Student: How can a small binder grip a target face that mixes greasy side chains, charged groups and the exposed backbone of a strand? The target is an EfeO-type cupredoxin-like domain-containing protein from a Deltaproteobacteria bacterium, and the binder has 64 residues.

Target: MSKQKERTVVIAIKPNERVRNAYDFTYEPTTVHVLAGDKLRFELKDTSLESAFLLFDTPVSNGAFQIAVGSKASPEGKMASFPQSGVHHYRFVGIHEGELIADAYCPSVIVH

Starting binder: QEVELSPSEQRWLALVQELIAEAGLPVKRVILNFGDKVEVFEVEGDSSPFSIAEILRRVLRRRQ

Backbone model:
């Protein structure tokens, strides 16, 4: 039986230098590998949003499809575990000062 | 020819709609990042969460 591990995905959102009111997203790592039952922490860095979520294509722990992520004032991430093996994609969406900010790019969690 | 959105994309749009409704603030701008470029859509301040989600749906279908 593999030992349960805790990994962290760091999400940073920076203003896009080319397009006004646009943002660049970074996910470190973009693809994370875990075992079933391992816990992932998702941290939102370098920004403050009214609300922000990661939306998964499969249920995470407790059956939900979404995880709320913190603001800059409370950057501690949210924990999730993945009971199903396979490739699980997610997408970022947030709201800041009347702007809906979405990333169509899908980072992934690979559960072994 | 356009390809239908995947179930996960459809679920994503539904949750976006819920997020907008729960925020309690008018959404005036939608900023959608595709990695290689960013699309920005100005919306009327009284646009419904459904109308905003439909903008995203059309953009996602066009990109496929």
């Amino acid at each position: 039986m593999s030992k349960q591990k805790e990994r962290t995905v760091v999400i940073a959102i920076k203003p896009n230098e080319r397009v006004r009111n646009a943002y660049d997203f970074t996910y470190e790592p973009t693809t994370v590998h875990v075992l079933a039952g391992d816990k992932l922490r998702f941290e939102l860095k370098d920004t403050s949003l009214e609300s922000a979520f990661l939306l998964f294509d499969t249920p995470v722990s407790n059956g939900a499809f979404q995880i709320a992520v913190g603001s800059k004032a409370s950057p501690e991430g949210k924990m999730a575990s993945f009971p199903q093996s396979g490739v699980h994609h997610y997408r970022f969406v947030g709201i800041h000062e009347g702007e809906l900010i979405a990333d169509a790019y899908c980072p992934s969690v690979i559960v072994h | 020819q356009e390809v239908e959105l995947s179930p996960s994309e459809q679920r994503w749009l539904a949750l976006v709609q819920e997020l907008i409704a729960e925020a309690g603030l008018p959404v005036k701008r939608v900023i959608l990042n595709f990695g290689d470029k960013v699309e920005v859509f100005e919306v009327e301040g009284d646009s419904s969460p459904f109308s905003i989600a439909e903008i995203l749906r059309r953009v996602l279908r066009r990109r496929q």

Tutor: In the starting model, the binder's first strand pairs with the target's backbone around Leu100 to Ala104, while its first helix covers the target's Phe53, Leu55 and Val93. All structures and effects here are computed, with no experimental confirmation.

Student: Is the predicted effect of the binder swap Leu60Tyr on affinity positive, negative or null?

Tutor: Negative. Leu60, in the second helix, only grazes target Ala104. Tyrosine hydrogen-bonds to target Arg91, but binder Trp12, Leu15 and Val16 each lose a hydrophobic contact, so the ring may unsettle the first helix.

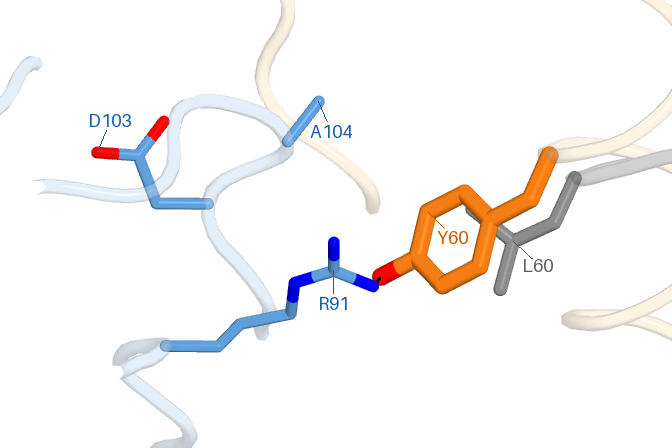
Leu60Tyr near target Arg91, Asp103 and Ala104, with the old side chain gray, the new one orange and target residues blue. These views use one predicted model apiece and draw its polar contacts as dashes; the description keeps to bonds found in a majority of the models.

Student: Should I expect Ala23Gly + Arg29Met to boost binding?

Tutor: No, expect a decline. Glycine gives up the first helix's faint contact with target Ile95. Methionine keeps the strand's backbone bonds but cannot form Arg29's salt bridge to target Glu99. Either swap could be responsible.

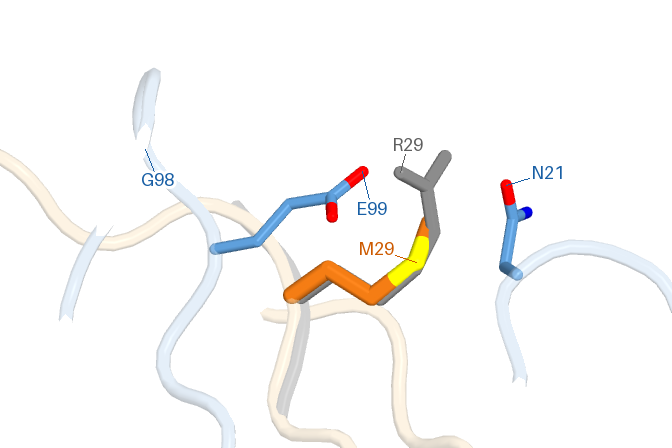
Arg29Met beside target Asn21, Gly98 and Glu99.

Student: What happens to binding with Arg11Glu + Arg29Asn?

Tutor: It probably deteriorates. Arg11, in the first helix, bonds to target Asp57's backbone and leans on Phe65; glutamate hardly reaches either. Asn29 loses the salt bridge and a backbone bond to target Gly98. Both swaps remove positive charge near acidic target residues, a plausible cost.

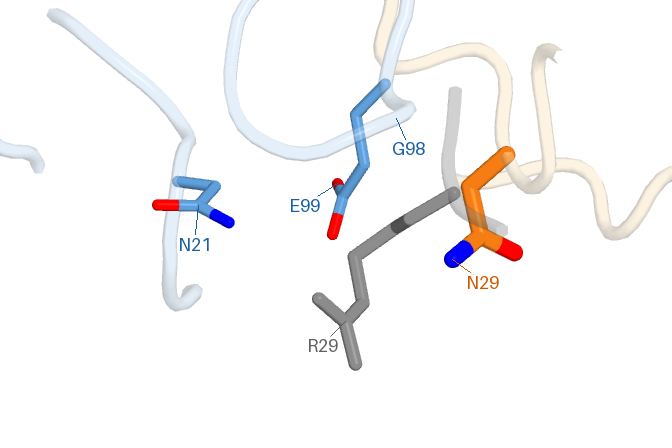
Arg29Asn beside target Asn21, Gly98 and Glu99.

Student: What consequence does Val27Ile have?

Tutor: Predicted binding becomes stronger. Valine, in the loop before the first strand, just brushes target Gly98 and Leu100. Isoleucine's extra carbon rests against Gly98, perhaps filling a small gap. This becomes the current lead.

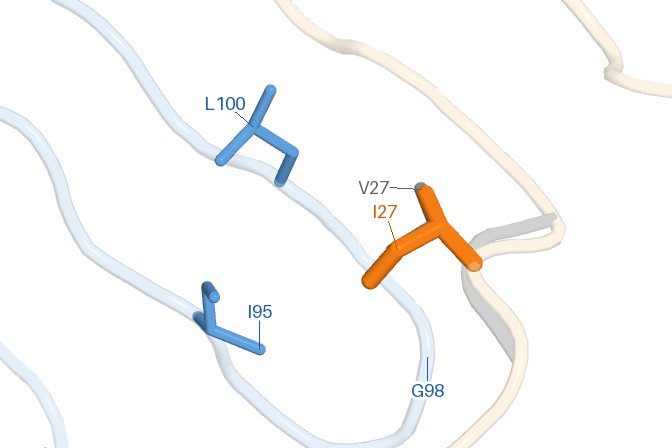
Val27Ile near target Ile95, Gly98 and Leu100.

Student: Is Trp12Ala + Glu44Pro an improvement or a regression over the current lead?

Tutor: A large predicted regression. Trp12 spans target Leu55, Arg91 and Ala102, whereas alanine scarcely reaches Leu55. Loop position 44 has no lasting target contact either way. The missing ring is the likelier cause, though this step does not isolate it.

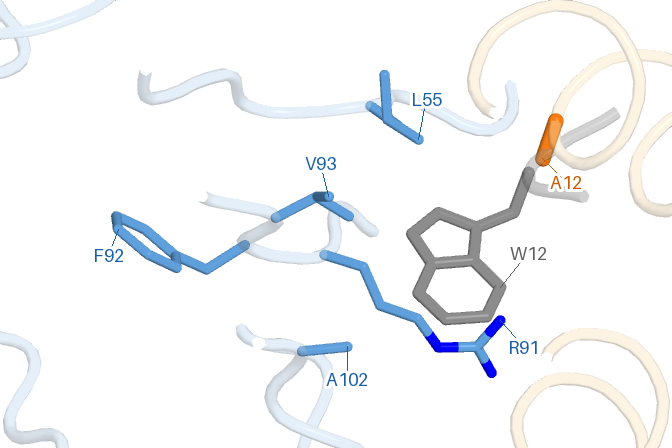
Trp12Ala facing target Leu55, Arg91, Phe92, Val93 and Ala102.

Student: Quick check on Glu9Gln: gain, loss or wash?

Tutor: A predicted gain, and the new current lead. Glu9, in the first helix, formed a salt bridge with target Arg91 at the start, but by now only skims it, as does glutamine. Binder Ser8 and Arg11 gain contacts with target Asp57 while Val16 loses its hydrophobic ones. Removing a negative charge may help the helix approach Asp57.

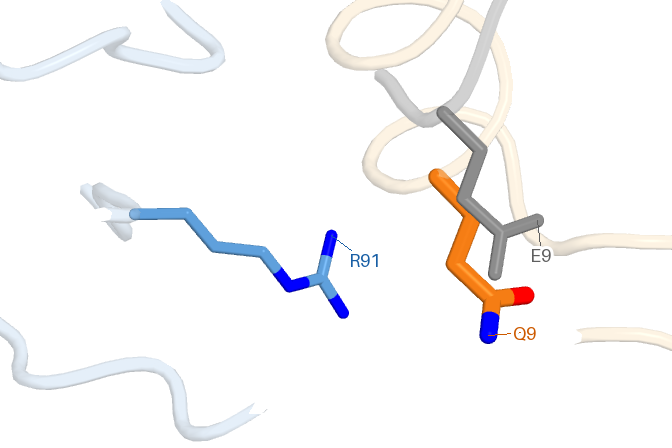
Glu9Gln near target Arg91.

Student: Is the effect of Lys28Arg positive, negative or null?

Tutor: Null, as modelled, so it is not kept. Both loop residues bond to target Gly98 through their backbone, which may explain why the exchange matters little.

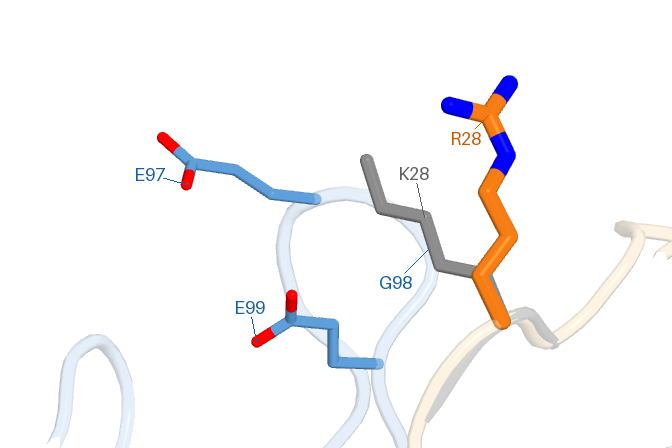
Lys28Arg near target Glu97, Gly98 and Glu99.

Student: Should I expect Arg29Ile + Ile31Val to boost binding?

Tutor: No, expect a steep decline. Ile29 loses the salt bridge to target Glu99 and a hydrogen bond to Arg20's backbone. The shorter Val31 keeps target Ile101 but lets go of Asn21 and Ala22. Strand pairing survives, suggesting that it is not enough by itself.

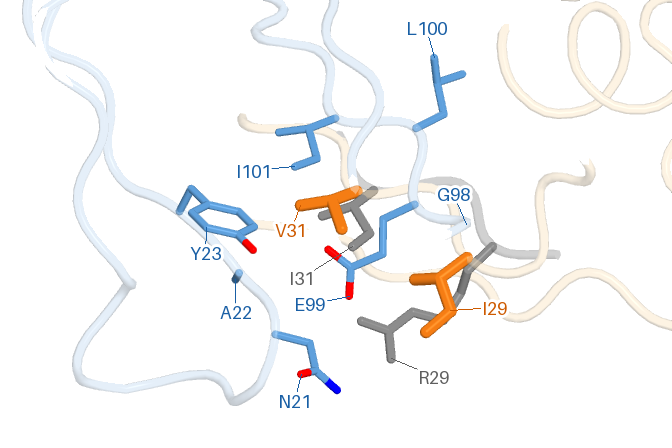
Arg29Ile + Ile31Val among target Asn21, Ala22, Tyr23, Glu99 and Ile101.

Student: What happens to binding with Val38Lys?

Tutor: It probably deteriorates sharply. On the second strand, lysine retains valine's contacts with target Val19 and Ala22 and adds a salt bridge to Asp24. However, binder Arg11, Leu15 and Arg29 each lose a contact. The local chemistry does not explain so large a drop.

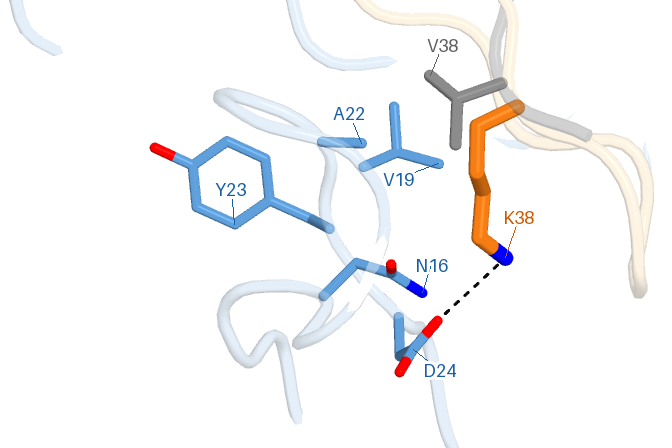
Val38Lys near target Val19, Ala22 and Asp24.

Student: What consequence does Ser8Pro have?

Tutor: Predicted binding becomes weaker. Ser8, early in the first helix, hydrogen-bonds to target Asp57. Proline still touches that residue but has no donor to offer, which likely contributes.

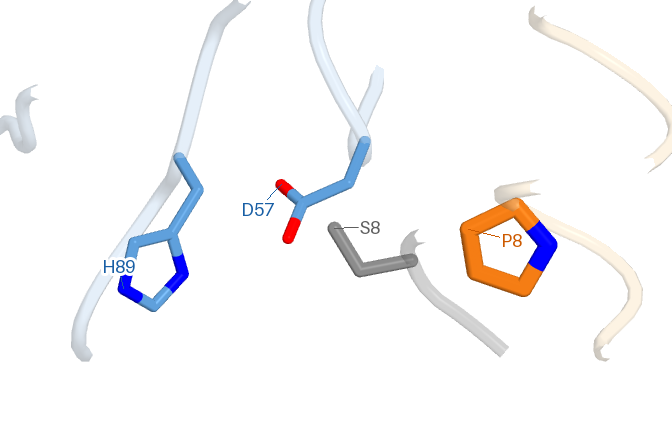
Ser8Pro near target Asp57 and His89.

Student: Is Asn33Ile an improvement or a regression?

Tutor: Neither; it is predicted to perform on par and is not kept. On the first strand, asparagine's hydrogen bonds to target Asp24 and Tyr23's backbone give way to nonpolar contacts with Ala22, Tyr23 and Phe25. Strand pairing holds, and the trade seems even.

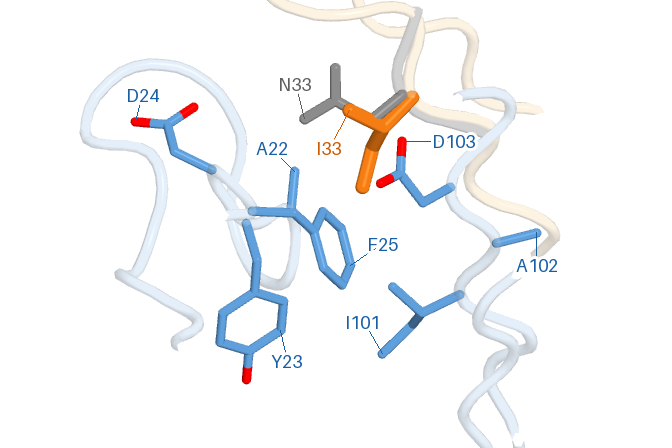
Asn33Ile beside target Ala22, Tyr23, Asp24 and Phe25.

Student: Trp12Ala + Asn33Ile: gain, loss or wash?

Tutor: A heavy predicted loss. Ile33 again trades hydrogen bonds for nonpolar contact. Ala12 keeps only target Leu55, abandoning Arg91, Val93 and Ala102, and the binder shifts position. Since Asn33Ile alone is neutral, this points to the tryptophan as an anchor.

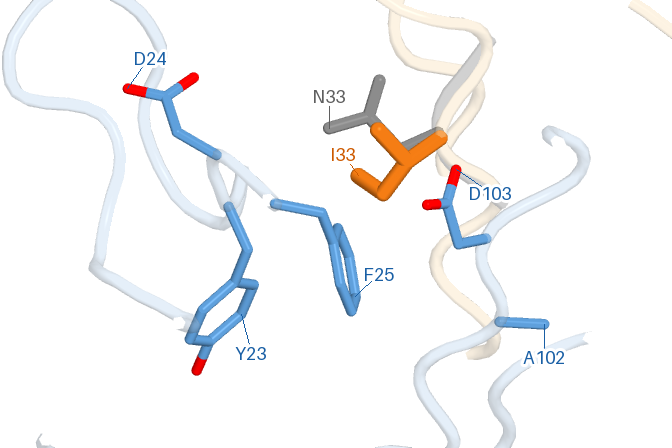
Asn33Ile near target Tyr23, Asp24 and Phe25.

Student: Is the effect of Leu19Pro + Ile27Val positive, negative or null?

Tutor: Negative, by prediction. Leu19 covers target Phe53, Val93 and Ile95; proline keeps only Phe53 and may distort the helix. Val27 undoes an earlier gain, although both loop residues touch the target only lightly here. Both swaps could contribute.

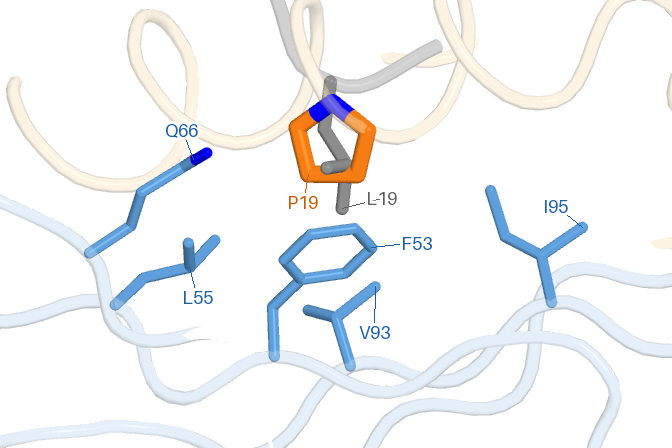
Leu19Pro facing target Phe53, Val93 and Ile95.

Student: Should I expect Arg29Asn alone to boost binding?

Tutor: No, expect a steep decline. Asparagine maintains strand pairing but loses the links to target Glu99 and Arg20's backbone, and binder Ser8 and Asn33 lose hydrogen bonds too. This isolates position 29, where arginine's reach and charge appear to matter.

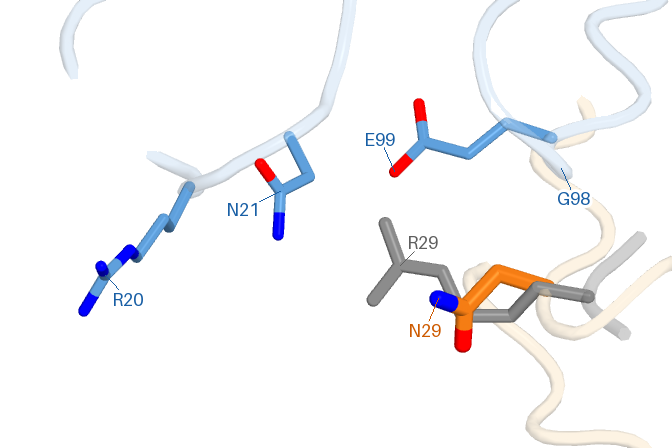
Arg29Asn near target Arg20, Asn21, Gly98 and Glu99.

Student: What happens to binding with Phe34Val + Asp36Gln?

Tutor: It probably improves, and both swaps enter the current lead. Valine contacts target Ala104 just as phenylalanine does, and loop position 36 stays clear of the target. Valine suits strands, and glutamine removes a negative charge, but the contacts neither explain the gain nor credit one swap.

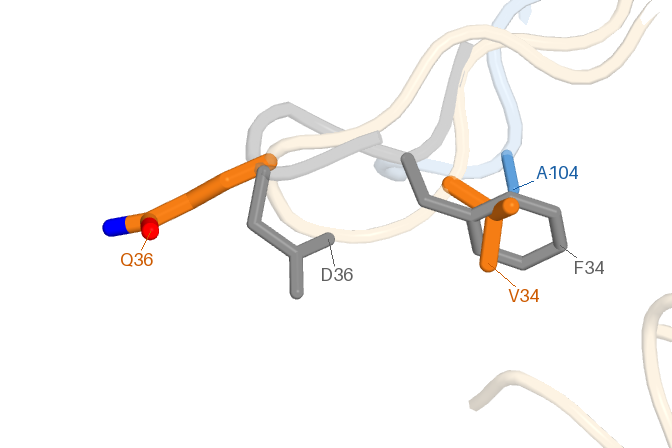
Phe34Val + Asp36Gln, shown with target Ala104.

Student: What consequence does Arg29His + Ile31Phe have?

Tutor: Predicted binding becomes much weaker. Histidine, shorter and mostly neutral, loses arginine's bonds to target Glu99 and Arg20. Phe31 keeps target Asn21 and Ala22 but exchanges Ile101 for Glu99. Its own share of the loss is unclear.

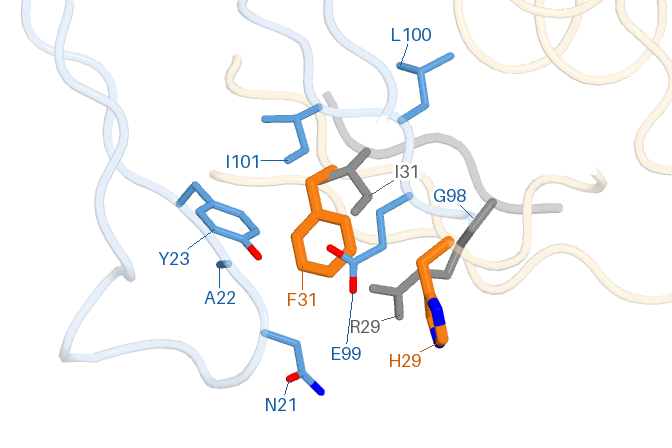
Arg29His + Ile31Phe among target Asn21, Ala22, Glu99 and Ile101.

Student: Is Ile27Phe + Arg29His an improvement or a regression?

Tutor: A large predicted regression. Phe27 makes fuller contact than isoleucine, lying against target Ile95, Gly98, Glu99 and Leu100. But His29 again lacks the salt bridge, and binder Ser8 loses its hydrogen bonds. The added surface apparently cannot compensate, though Phe27 is untested alone.

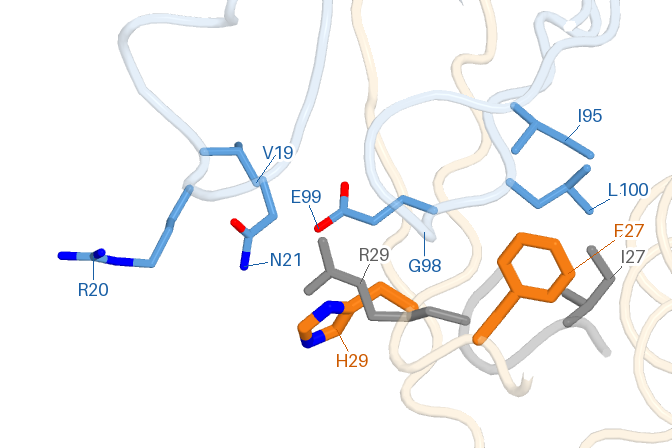
Ile27Phe + Arg29His near target Arg20, Ile95, Gly98, Glu99 and Leu100.

Student: Which design comes out best overall?

Tutor: The one carrying Glu9Gln + Val27Ile + Phe34Val + Asp36Gln. It is predicted to bind far better than the start, with a confidently modelled interface.

Final binder: QEVELSPSQQRWLALVQELIAEAGLPIKRVILNVGQKVEVFEVEGDSSPFSIAEILRRVLRRRQ

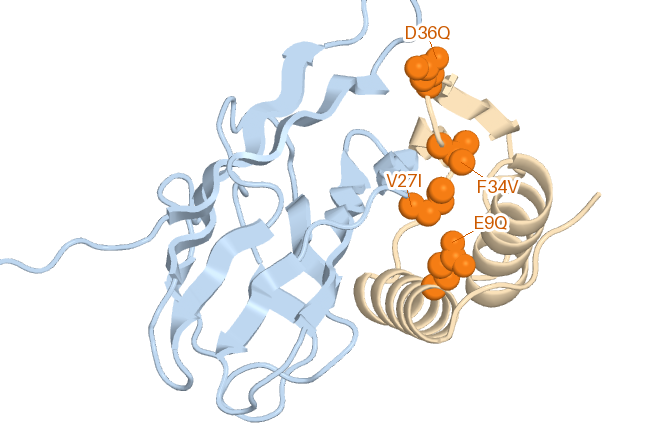
The final complex, with the target pale blue, the binder pale orange and side chains that differ from the start as orange spheres.

Student: So what does this target want from a binder?

Tutor: The predictions favor a strand that pairs with target Leu100, Ala102 and Ala104 through binder positions 29, 31 and 33. They favor arginine at 29, reaching target Glu99 and Arg20's backbone. Ile31 fits against target Ile101, though it is never varied alone, and position 33 accepts asparagine or isoleucine.

On the helix, they favor a large aromatic at 12, Leu15 and Leu19 over the hydrophobic patch, a hydrogen-bond donor at 8 for target Asp57, and glutamine over glutamate at 9. Isoleucine at 27 helps, as does Val34 together with Gln36.

They disfavor replacing Arg29, shrinking Trp12 and putting proline at the helix's contact positions. Tyr60 and Lys38 are also best avoided: each adds an attractive bond, yet predicted binding falls.